Substitutions in a nanobody against muconolactone Delta-isomerase

The target was muconolactone Delta-isomerase from Actinomycetes.

Target sequence: MEFLVHIEVNWPPDGDPDERRRLAEAEMARGKELAQAGLMKRLWRIPGRWANWGLWEAPDATALHDAVASLPLWPWMTVEVHPVAVHPNDPPGYMS

Starting nanobody, numbered sequentially along its chain: QVQLQESGGGLVQAGESLRLSCAASGGTSDLFYMGWFRQAPGKEREFVASIFLRNGATYAMDFVKGRFTISRDNSKNTLYLQMNSLKPEDTAVYYCAALLKYPGPKPGEPSLYWGQGTQVTVSS

Structure prediction before any mutation:
Amino acid sequence: MEFLVHIEVNWPPDGDPDERRRLAEAEMARGKELAQAGLMKRLWRIPGRWANWGLWEAPDATALHDAVASLPLWPWMTVEVHPVAVHPNDPPGYMS
Amino acid sequence: QVQLQESGGGLVQAGESLRLSCAASGGTSDLFYMGWFRQAPGKEREFVASIFLRNGATYAMDFVKGRFTISRDNSKNTLYLQMNSLKPEDTAVYYCAALLKYPGPKPGEPSLYWGQGTQVTVSS
Repeated sequence: MEFLVHIEVNWPPDGDPDERRRLAEAEMARGKELAQAGLMKRLWRIPGRWANWGLWEAPDATALHDAVASLPLWPWMTVEVHPVAVHPNDPPGYMS
Repeated sequence: QVQLQESGGGLVQAGESLRLSCAASGGTSDLFYMGWFRQAPGKEREFVASIFLRNGATYAMDFVKGRFTISRDNSKNTLYLQMNSLKPEDTAVYYCAALLKYPGPKPGEPSLYWGQGTQVTVSS
């Protein structure tokens, strides 16, 4: 199943900037592992925010939740999950 | 740390079957996901199939759907890939992968582990 996932990180204004940097680096490393494992197919930055849209693939909602919840920044995330289905008008790939 | 050892590869003719095994050892109590990947000569490693350990849910790519079945021993130490109706395009080194539920406990240590691979060769 494919899921569109919106993630926004709500880092507190008085949070430790060294901890933020360390967690952001750990988040990047975990995200690469999730992508290599085939769980995260695409990831887009939302301009001007510490937020993204991601195209994720998992067999069910439990596997998806566990994958997203394993991200180091999870305690500060607001997450929205939108399961998506095949659409007959989905255009073919842009380039080959 | 998790250690993975693949076995069961070999040379077969098109249409035949093989069963790959992956023995997992070490810190296996924290595994979230196990999967099979493959890499043909001159190509990038590609995902084949996975199983999620919490509920046993499986996923496989369309190019192997109906031909390959991923499964796991009830002891949770061995992953299998049953490969039926093999085609020459299935020729590759097959890798087992295991993903920990959370990032590794030590700084700089990966939480995605790979085996060394097992060769599958399908002749026409």

All the structures and binding outcomes here came from computation, and none was measured.

1. We begin with Thr58Ser in CDR2 and Leu99Glu in CDR3. Thr58 had grazed the target's Pro59, and Leu99 had packed against its Arg30. After these substitutions, the binder was predicted to bind far more loosely, so the starting nanobody remained the working design. No reliable pose emerged. Position 99 lay near the target's Leu34, Ala37 and Leu39, probably poor company for a charge.

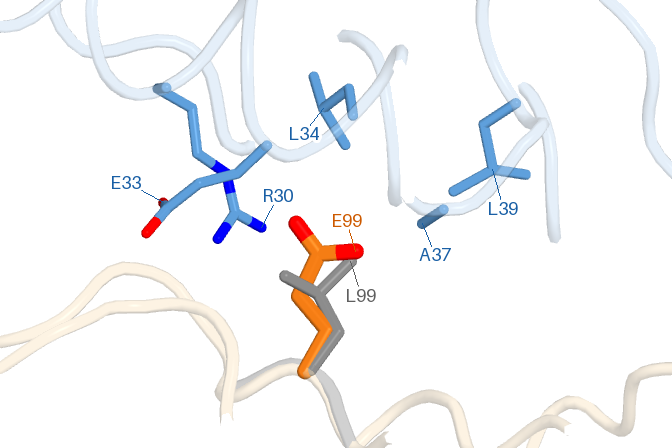
Leu99Glu overlaid on the earlier pose near target Arg30, Leu34 and Leu39, with the old side chain gray, the new one orange and target residues blue. The close-ups each come from a single predicted structure, whose polar contacts are dashed; the discussion ignores those that don't recur across predictions.

2. Next came Tyr33Met in CDR1 and Tyr102Trp in CDR3. Tyr33 had packed on target Ala37 and hydrogen-bonded to its backbone, while Tyr102 lay against target Ser70. This variant was dropped, predicted to bind worse. Met33 touched target Leu39 instead, and Trp102 reached Ala26, Arg30 and Pro72. Binder residues 101, 103 and 111 lost contacts with Arg30, suggesting a disturbed CDR3.

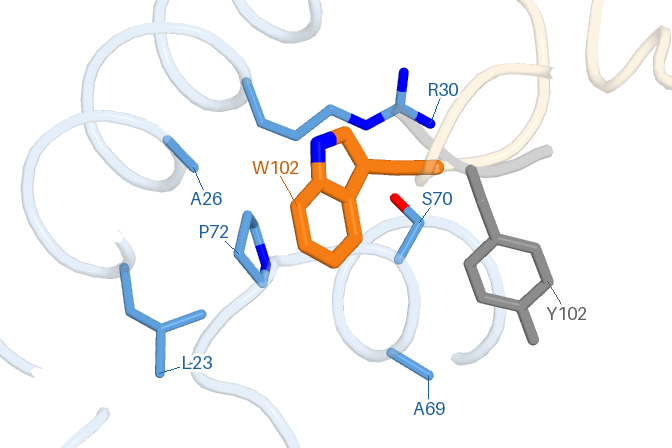
Tyr102Trp beside target Ala26, Arg30, Ser70 and Pro72.

3. Tyr33Phe removed the hydroxyl from that tyrosine at target Ala37, and Pro110Val replaced a CDR3 proline that brushed target Glu33. The binder bearing both was expected to stick less well than the working design. Val110 still brushed Glu33, and Phe33 kept the packing without the hydrogen bond. Binder Ser111 also lost its side-chain bonds to Arg30 and Glu33, so either substitution could have been responsible.

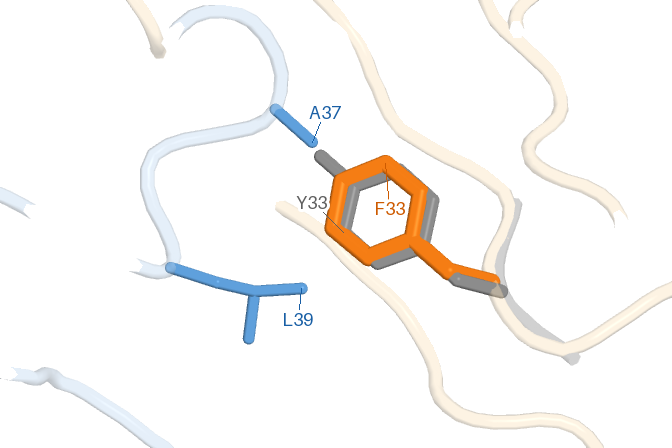
Tyr33Phe beside target Ala37 and Leu39.

4. This mutant combined Phe52Asn in CDR2 with Tyr102Phe. Phe52 had rested on the target's Leu39, Pro59 and Ala63, and Tyr102 on its Ser70. After the pair, predicted binding was far looser, with no dependable pose. A small polar amide presumably covered that hydrophobic patch poorly, though the missing hydroxyl at 102 may also have mattered.

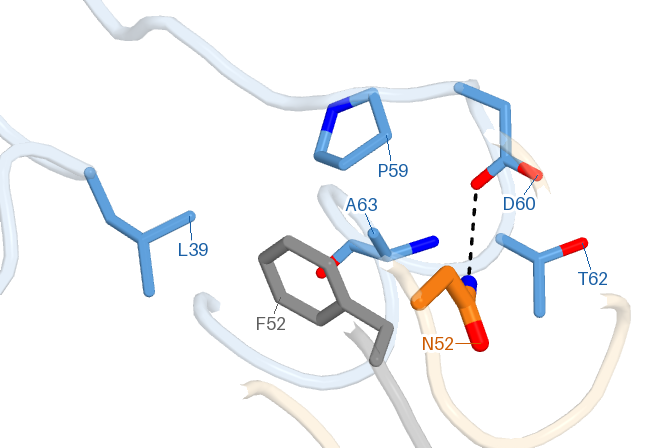
Phe52Asn beside target Leu39, Pro59 and Ala63.

5. Phe52Pro changed the ring over that same patch, and Asn55Ser shortened a CDR2 residue hydrogen-bonded to target Asp60. The variant was discarded, with far worse computed binding and no credible placement. Proline lacks phenylalanine's reach and may have strained the loop.

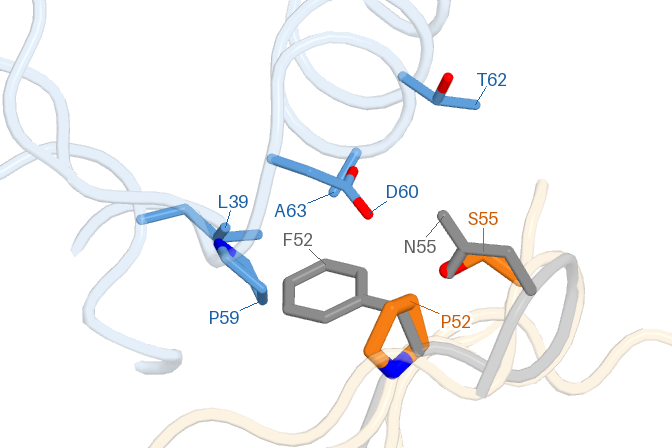
Phe52Pro and Asn55Ser near target Leu39, Pro59, Asp60 and Ala63.

6. Leu99Ile and Tyr102Arg replaced the residues against target Arg30 and Ser70, respectively. The binder carrying them was predicted to hold less well than the working design. Ile99 packed on target Ala37, Arg102 only skimmed Arg30, and binder Lys101 lost its backbone bond to Arg30. One positive charge beside another was probably a poor trade for an aromatic ring.

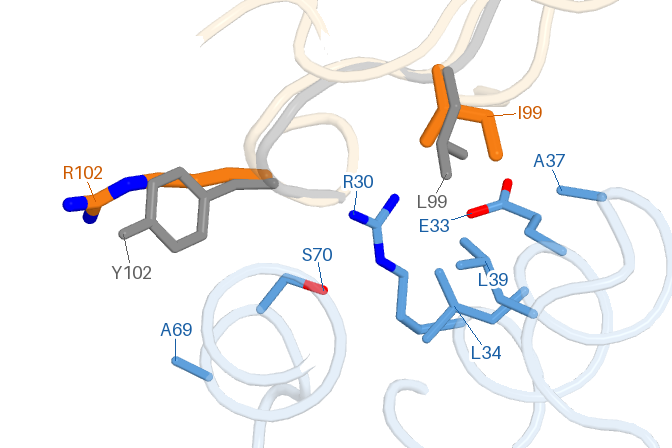
Leu99Ile and Tyr102Arg near target Arg30, Ala37 and Ser70.

7. Asn55Ser returned, now with Leu100Thr in CDR3. Asn55 had bonded to target Asp60, and the Leu100 backbone to target Arg30. After these substitutions, modelled binding was far looser. Both bonds survived, yet the binder lost three contacts elsewhere: Arg54 with Thr62, Lys101 with Arg30, and Tyr102 with Ser70. Perhaps the original side chains had helped to shape their loops.

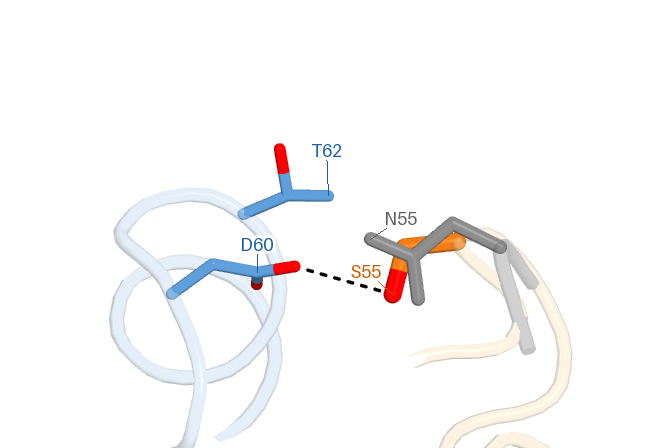
Asn55Ser beside target Asp60 and Thr62.

8. Leu99Asp and Pro110Phe altered the leucine on target Arg30 and the proline near target Glu33. This variant was set aside, predicted to bind far worse, and it gave no trustworthy pose. As with glutamate earlier, an acid at 99 may have suited its largely nonpolar surroundings badly, although neither was tested alone.

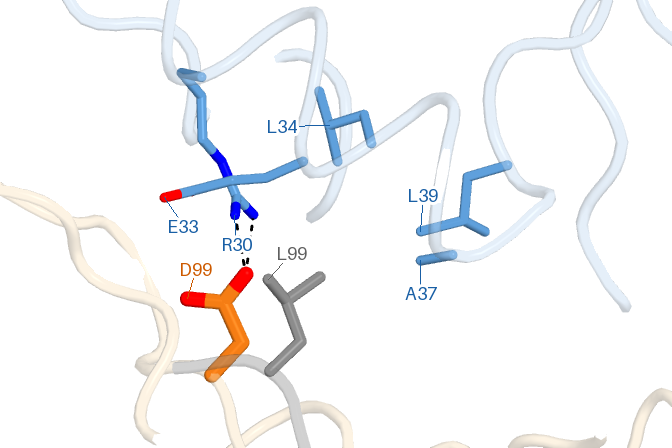
Leu99Asp near target Arg30, Glu33, Leu34, Ala37 and Leu39.

9. Tyr33Lys came with Pro103Leu in CDR3. Tyr33 had held target Ala37, and Pro103 had packed on target Arg30 and Pro72. The binder bearing them was expected to stick far worse than the working design, and could not be placed reliably. Lysine put a charge by a hydrophobic surface, while losing proline may have loosened CDR3.

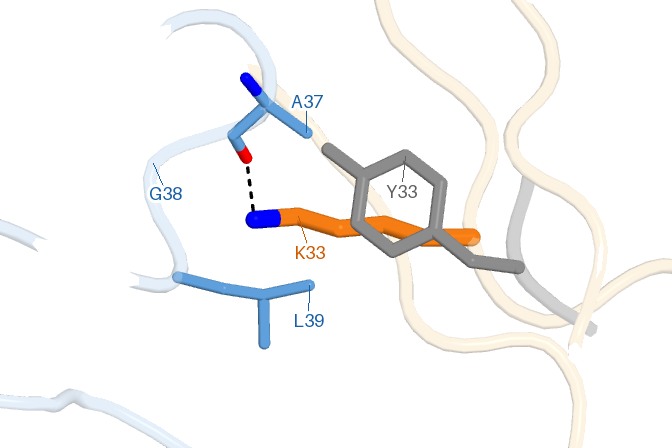
Tyr33Lys beside target Ala37, Gly38 and Leu39.

10. Ala57Glu and Tyr59Val both fell in CDR2. Binder Ala57 had touched target Pro59, while binder Tyr59 packed on and hydrogen-bonded to target Glu57. After these substitutions, the binder was predicted to bind more tightly, and it became the working design. Both new residues packed on target Pro59, which plausibly suited valine. But the new glutamate pressed against the like-charged target Asp60, binder Arg54 lost its salt bridge to Asp66, and Leu99 eased off Arg30. The contacts did not readily explain the gain.

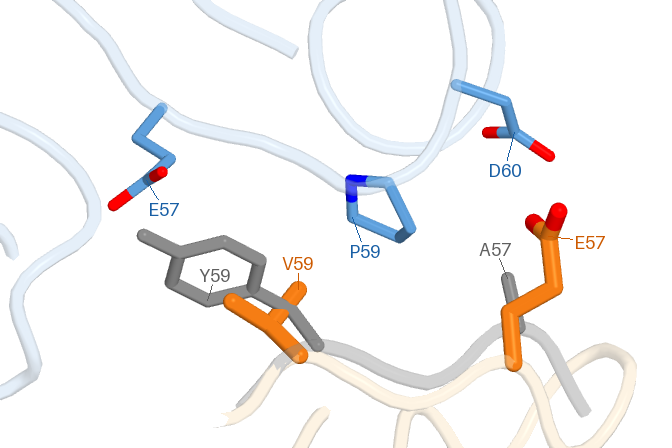
Ala57Glu and Tyr59Val beside target Glu57, Pro59 and Asp60.

11. On that background came Phe32Tyr in CDR1 and Leu112Lys in CDR3. Phe32 had covered target Ala63, Asp66 and Ala67. Leu112 had packed on target Glu33 and Gln36, its backbone bonded to Glu33. The variant was dropped, with far worse predicted binding and no convincing pose. Both substitutions added polarity where nonpolar packing may have been needed.

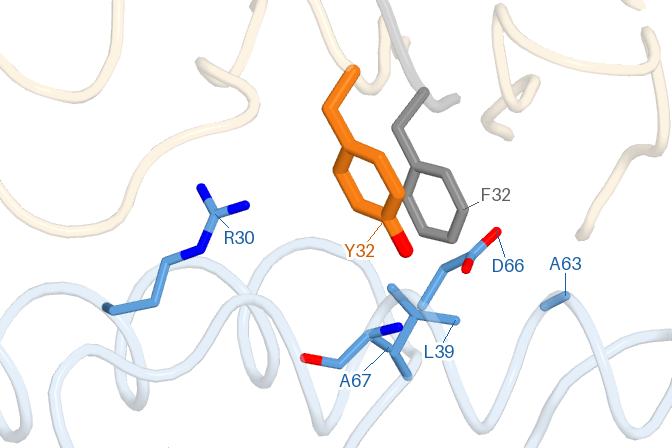
Phe32Tyr beside target Ala63, Asp66 and Ala67.

12. Glu57Asn neutralized the binder's acid beside target Pro59 and Asp60, and Tyr102Ile removed the ring on target Ser70. This binder was computed to stick less well than the working design. Asn57 hydrogen-bonded to Asp60 and the Arg54 bridge to Asp66 returned, but Ile102 merely grazed Arg30 and binder Phe32 left Ala63. Losing the tyrosine may have outweighed the relief of charge repulsion.

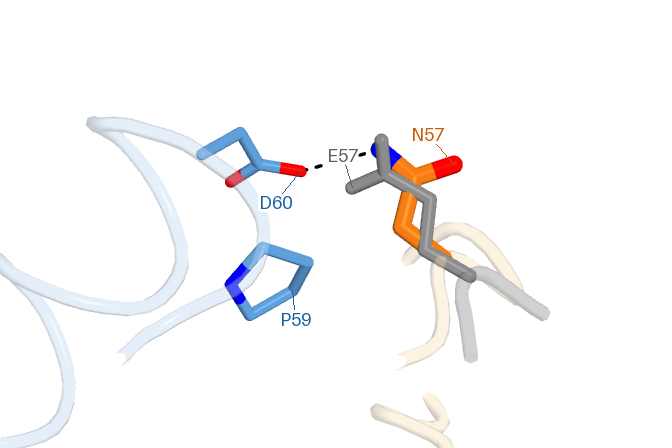
Glu57Asn beside target Pro59 and Asp60.

13. Leu100Asn and Tyr102Val changed the residue whose backbone held target Arg30 and the one lying on target Ser70. After both, binding was expected to be far looser, and no reliable pose was found. Plausibly, the original side chains had supported the shape of CDR3 along this target surface.

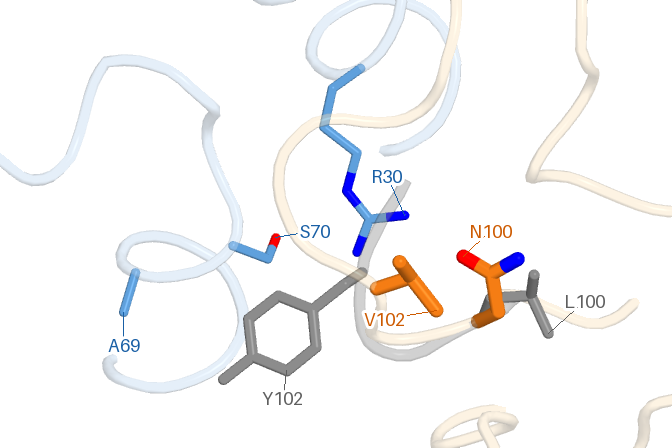
Tyr102Val and Leu100Asn overlaid on the earlier pose near target Arg30, Ala69 and Ser70.

14. Phe32Leu and Phe52Gly replaced two rings, one over target Ala63, Asp66 and Ala67, the other over Leu39, Pro59 and Ala63. The variant was discarded, predicted to bind far worse, with its placement unresolved. Shrinking both probably left much of this hydrophobic surface uncovered.

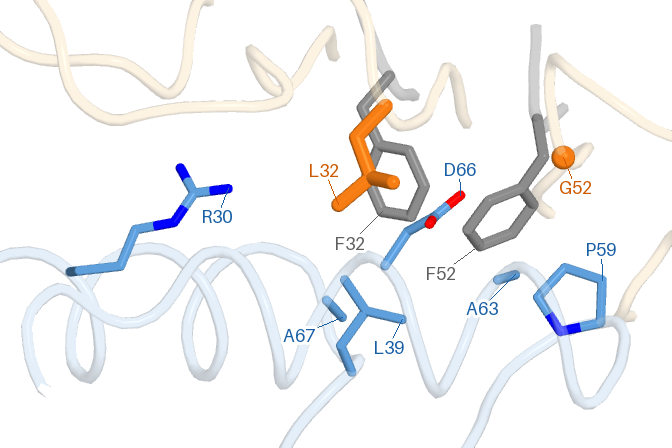
Phe32Leu and Phe52Gly near target Leu39, Pro59, Ala63, Asp66 and Ala67.

15. Asn55Asp and Pro103Tyr altered the binder's contacts with target Asp60 and Arg30, respectively. The binder bearing them was modelled as sticking far worse than the working design. Asp55 made no lasting contact, perhaps repelled by Asp60. Tyr103 spread over target Ala26, Ala29, Arg30 and Glu33, but binder Phe32, Lys101 and Tyr102 each lost a contact, so the extra bulk may have displaced them.

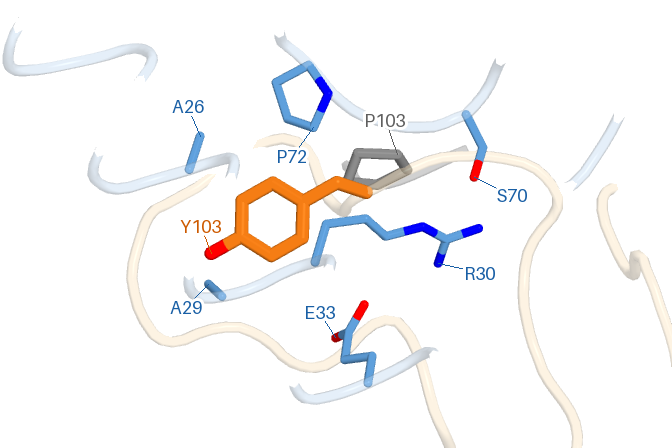
Pro103Tyr beside target Ala26, Ala29, Arg30 and Glu33.

16. Phe32Trp enlarged the ring on target Ala63, Asp66 and Ala67, while Glu57Ala restored the binder's original alanine beside target Pro59 and Asp60. After these substitutions, predicted binding was tighter, and this became the working design, still carrying Val59. Trp32 kept the old contacts and added target Leu39, which binder Tyr33 now touched too. Ala57 stayed on Pro59, and binder Lys101 formed a salt bridge with Asp66. Broader hydrophobic cover and less repulsion could both have helped.

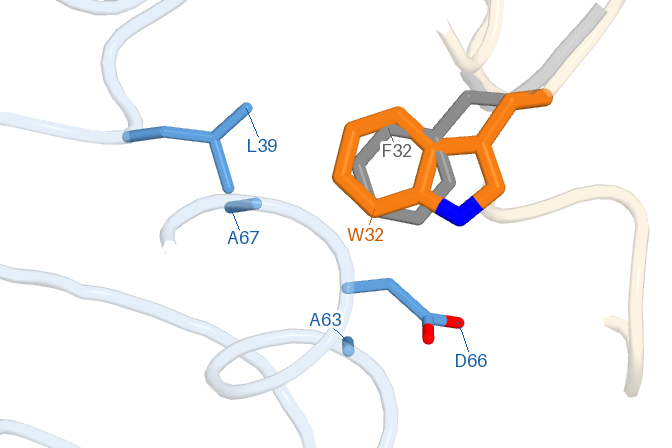
Phe32Trp beside target Leu39, Ala63, Asp66 and Ala67.

17. Tyr33Asp came with Ser111Glu in CDR3. Tyr33 had held target Ala37 and Leu39, and Ser111 had hydrogen-bonded to target Arg30 and Glu33. This variant was dropped, with far worse computed binding and no dependable pose. One acid probably faced a nonpolar patch, and the other the negative charge of Glu33.

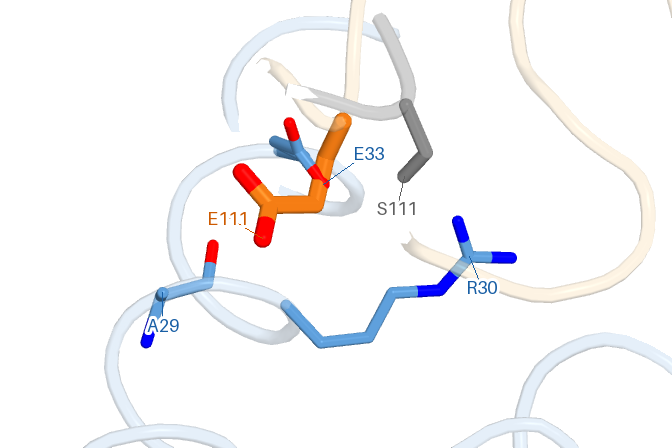
Ser111Glu overlaid on the earlier pose near target Ala29, Arg30 and Glu33.

18. Leu100Ile and Tyr102Arg revisited the backbone contact with target Arg30 and the packing on target Ser70. The binder bearing them was predicted to stick far worse than the working design. Ile100 kept its backbone bond, but Arg102 again only skimmed Arg30, and binder Ser111 lost its side-chain bonds to Arg30 and Glu33. Arginine again seemed a poor stand-in for tyrosine, though Ile100 may have contributed.

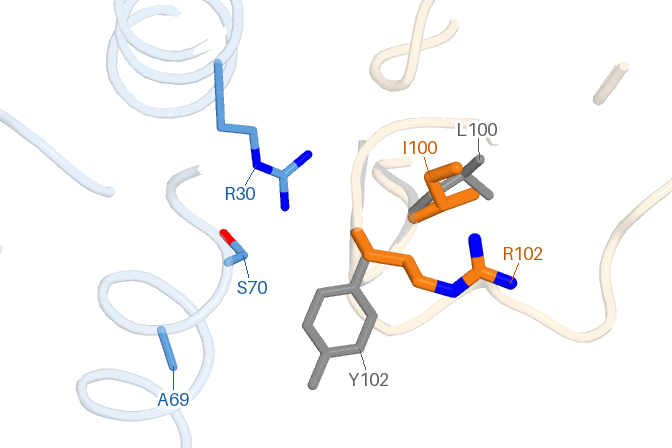
Tyr102Arg and Leu100Ile near target Arg30, Ala69 and Ser70.

19. Arg54Lys in CDR2 was paired with Leu99Ile. Arg54 by now formed a salt bridge with target Asp60 and packed on Thr62, while Leu99 lightly touched the target from Arg30 to Leu39. After the pair, the binder was expected to bind far more loosely. Ile99 packed on target Arg30 and Glu33, but Lys54 only brushed Thr62 and Asp66. Binder Tyr33 lost Ala37 and Trp32 lost Ala63, suggesting that the interface had shifted.

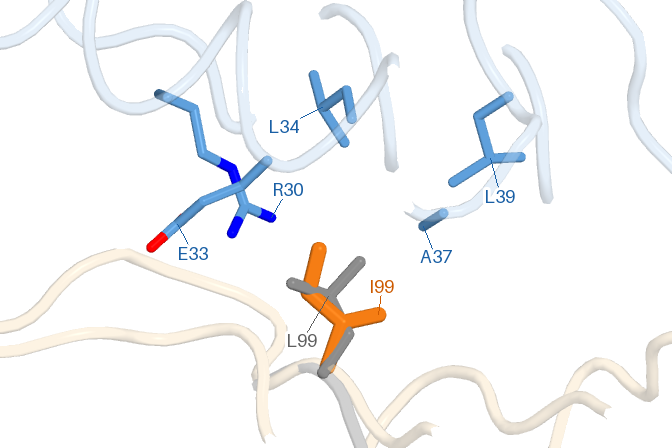
Leu99Ile beside target Arg30, Glu33, Leu34, Ala37 and Leu39.

The best design overall was mutant 16, which differed from the start only by Phe32Trp and Tyr59Val. Its interface was modelled with confidence, and it was predicted to bind far better than the starting nanobody.

Final sequence: QVQLQESGGGLVQAGESLRLSCAASGGTSDLWYMGWFRQAPGKEREFVASIFLRNGATVAMDFVKGRFTISRDNSKNTLYLQMNSLKPEDTAVYYCAALLKYPGPKPGEPSLYWGQGTQVTVSS

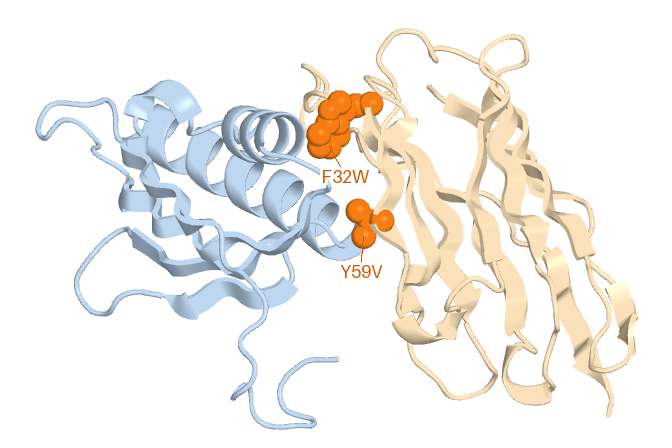
The whole final complex, with the target pale blue, the binder pale orange, and the substituted side chains Trp32 and Val59 as orange spheres.

So what did this target want? Substitutions always came in pairs, so single-position lessons remain inferences. The predictions favored large aromatics, binder Trp32 and Phe52, over the target surface formed by Leu39, Pro59, Ala63 and Ala67. They favored Tyr33 for its ring and its bond to the target's Ala37 backbone, with framework Phe37 packed nearby. Small nonpolar residues at binder positions 57 and 59 suited target Pro59, while Arg54 and Asn55 complemented target Asp60.

In CDR3, the predictions favored leaving the loop intact. The backbones of Leu100 and Lys101 held target Arg30, Lys101 paired with Asp66, Tyr102 lay on Ser70, and Pro103 on Arg30. Ser111 bonded to both Arg30 and Glu33, and Leu112 packed on Glu33 and Gln36. The predictions argued against charges at binder positions 33 and 99, acids at 55 and 111, shrinking Phe52, and replacing Tyr102 or Pro103, even when a bulkier residue touched more of the target.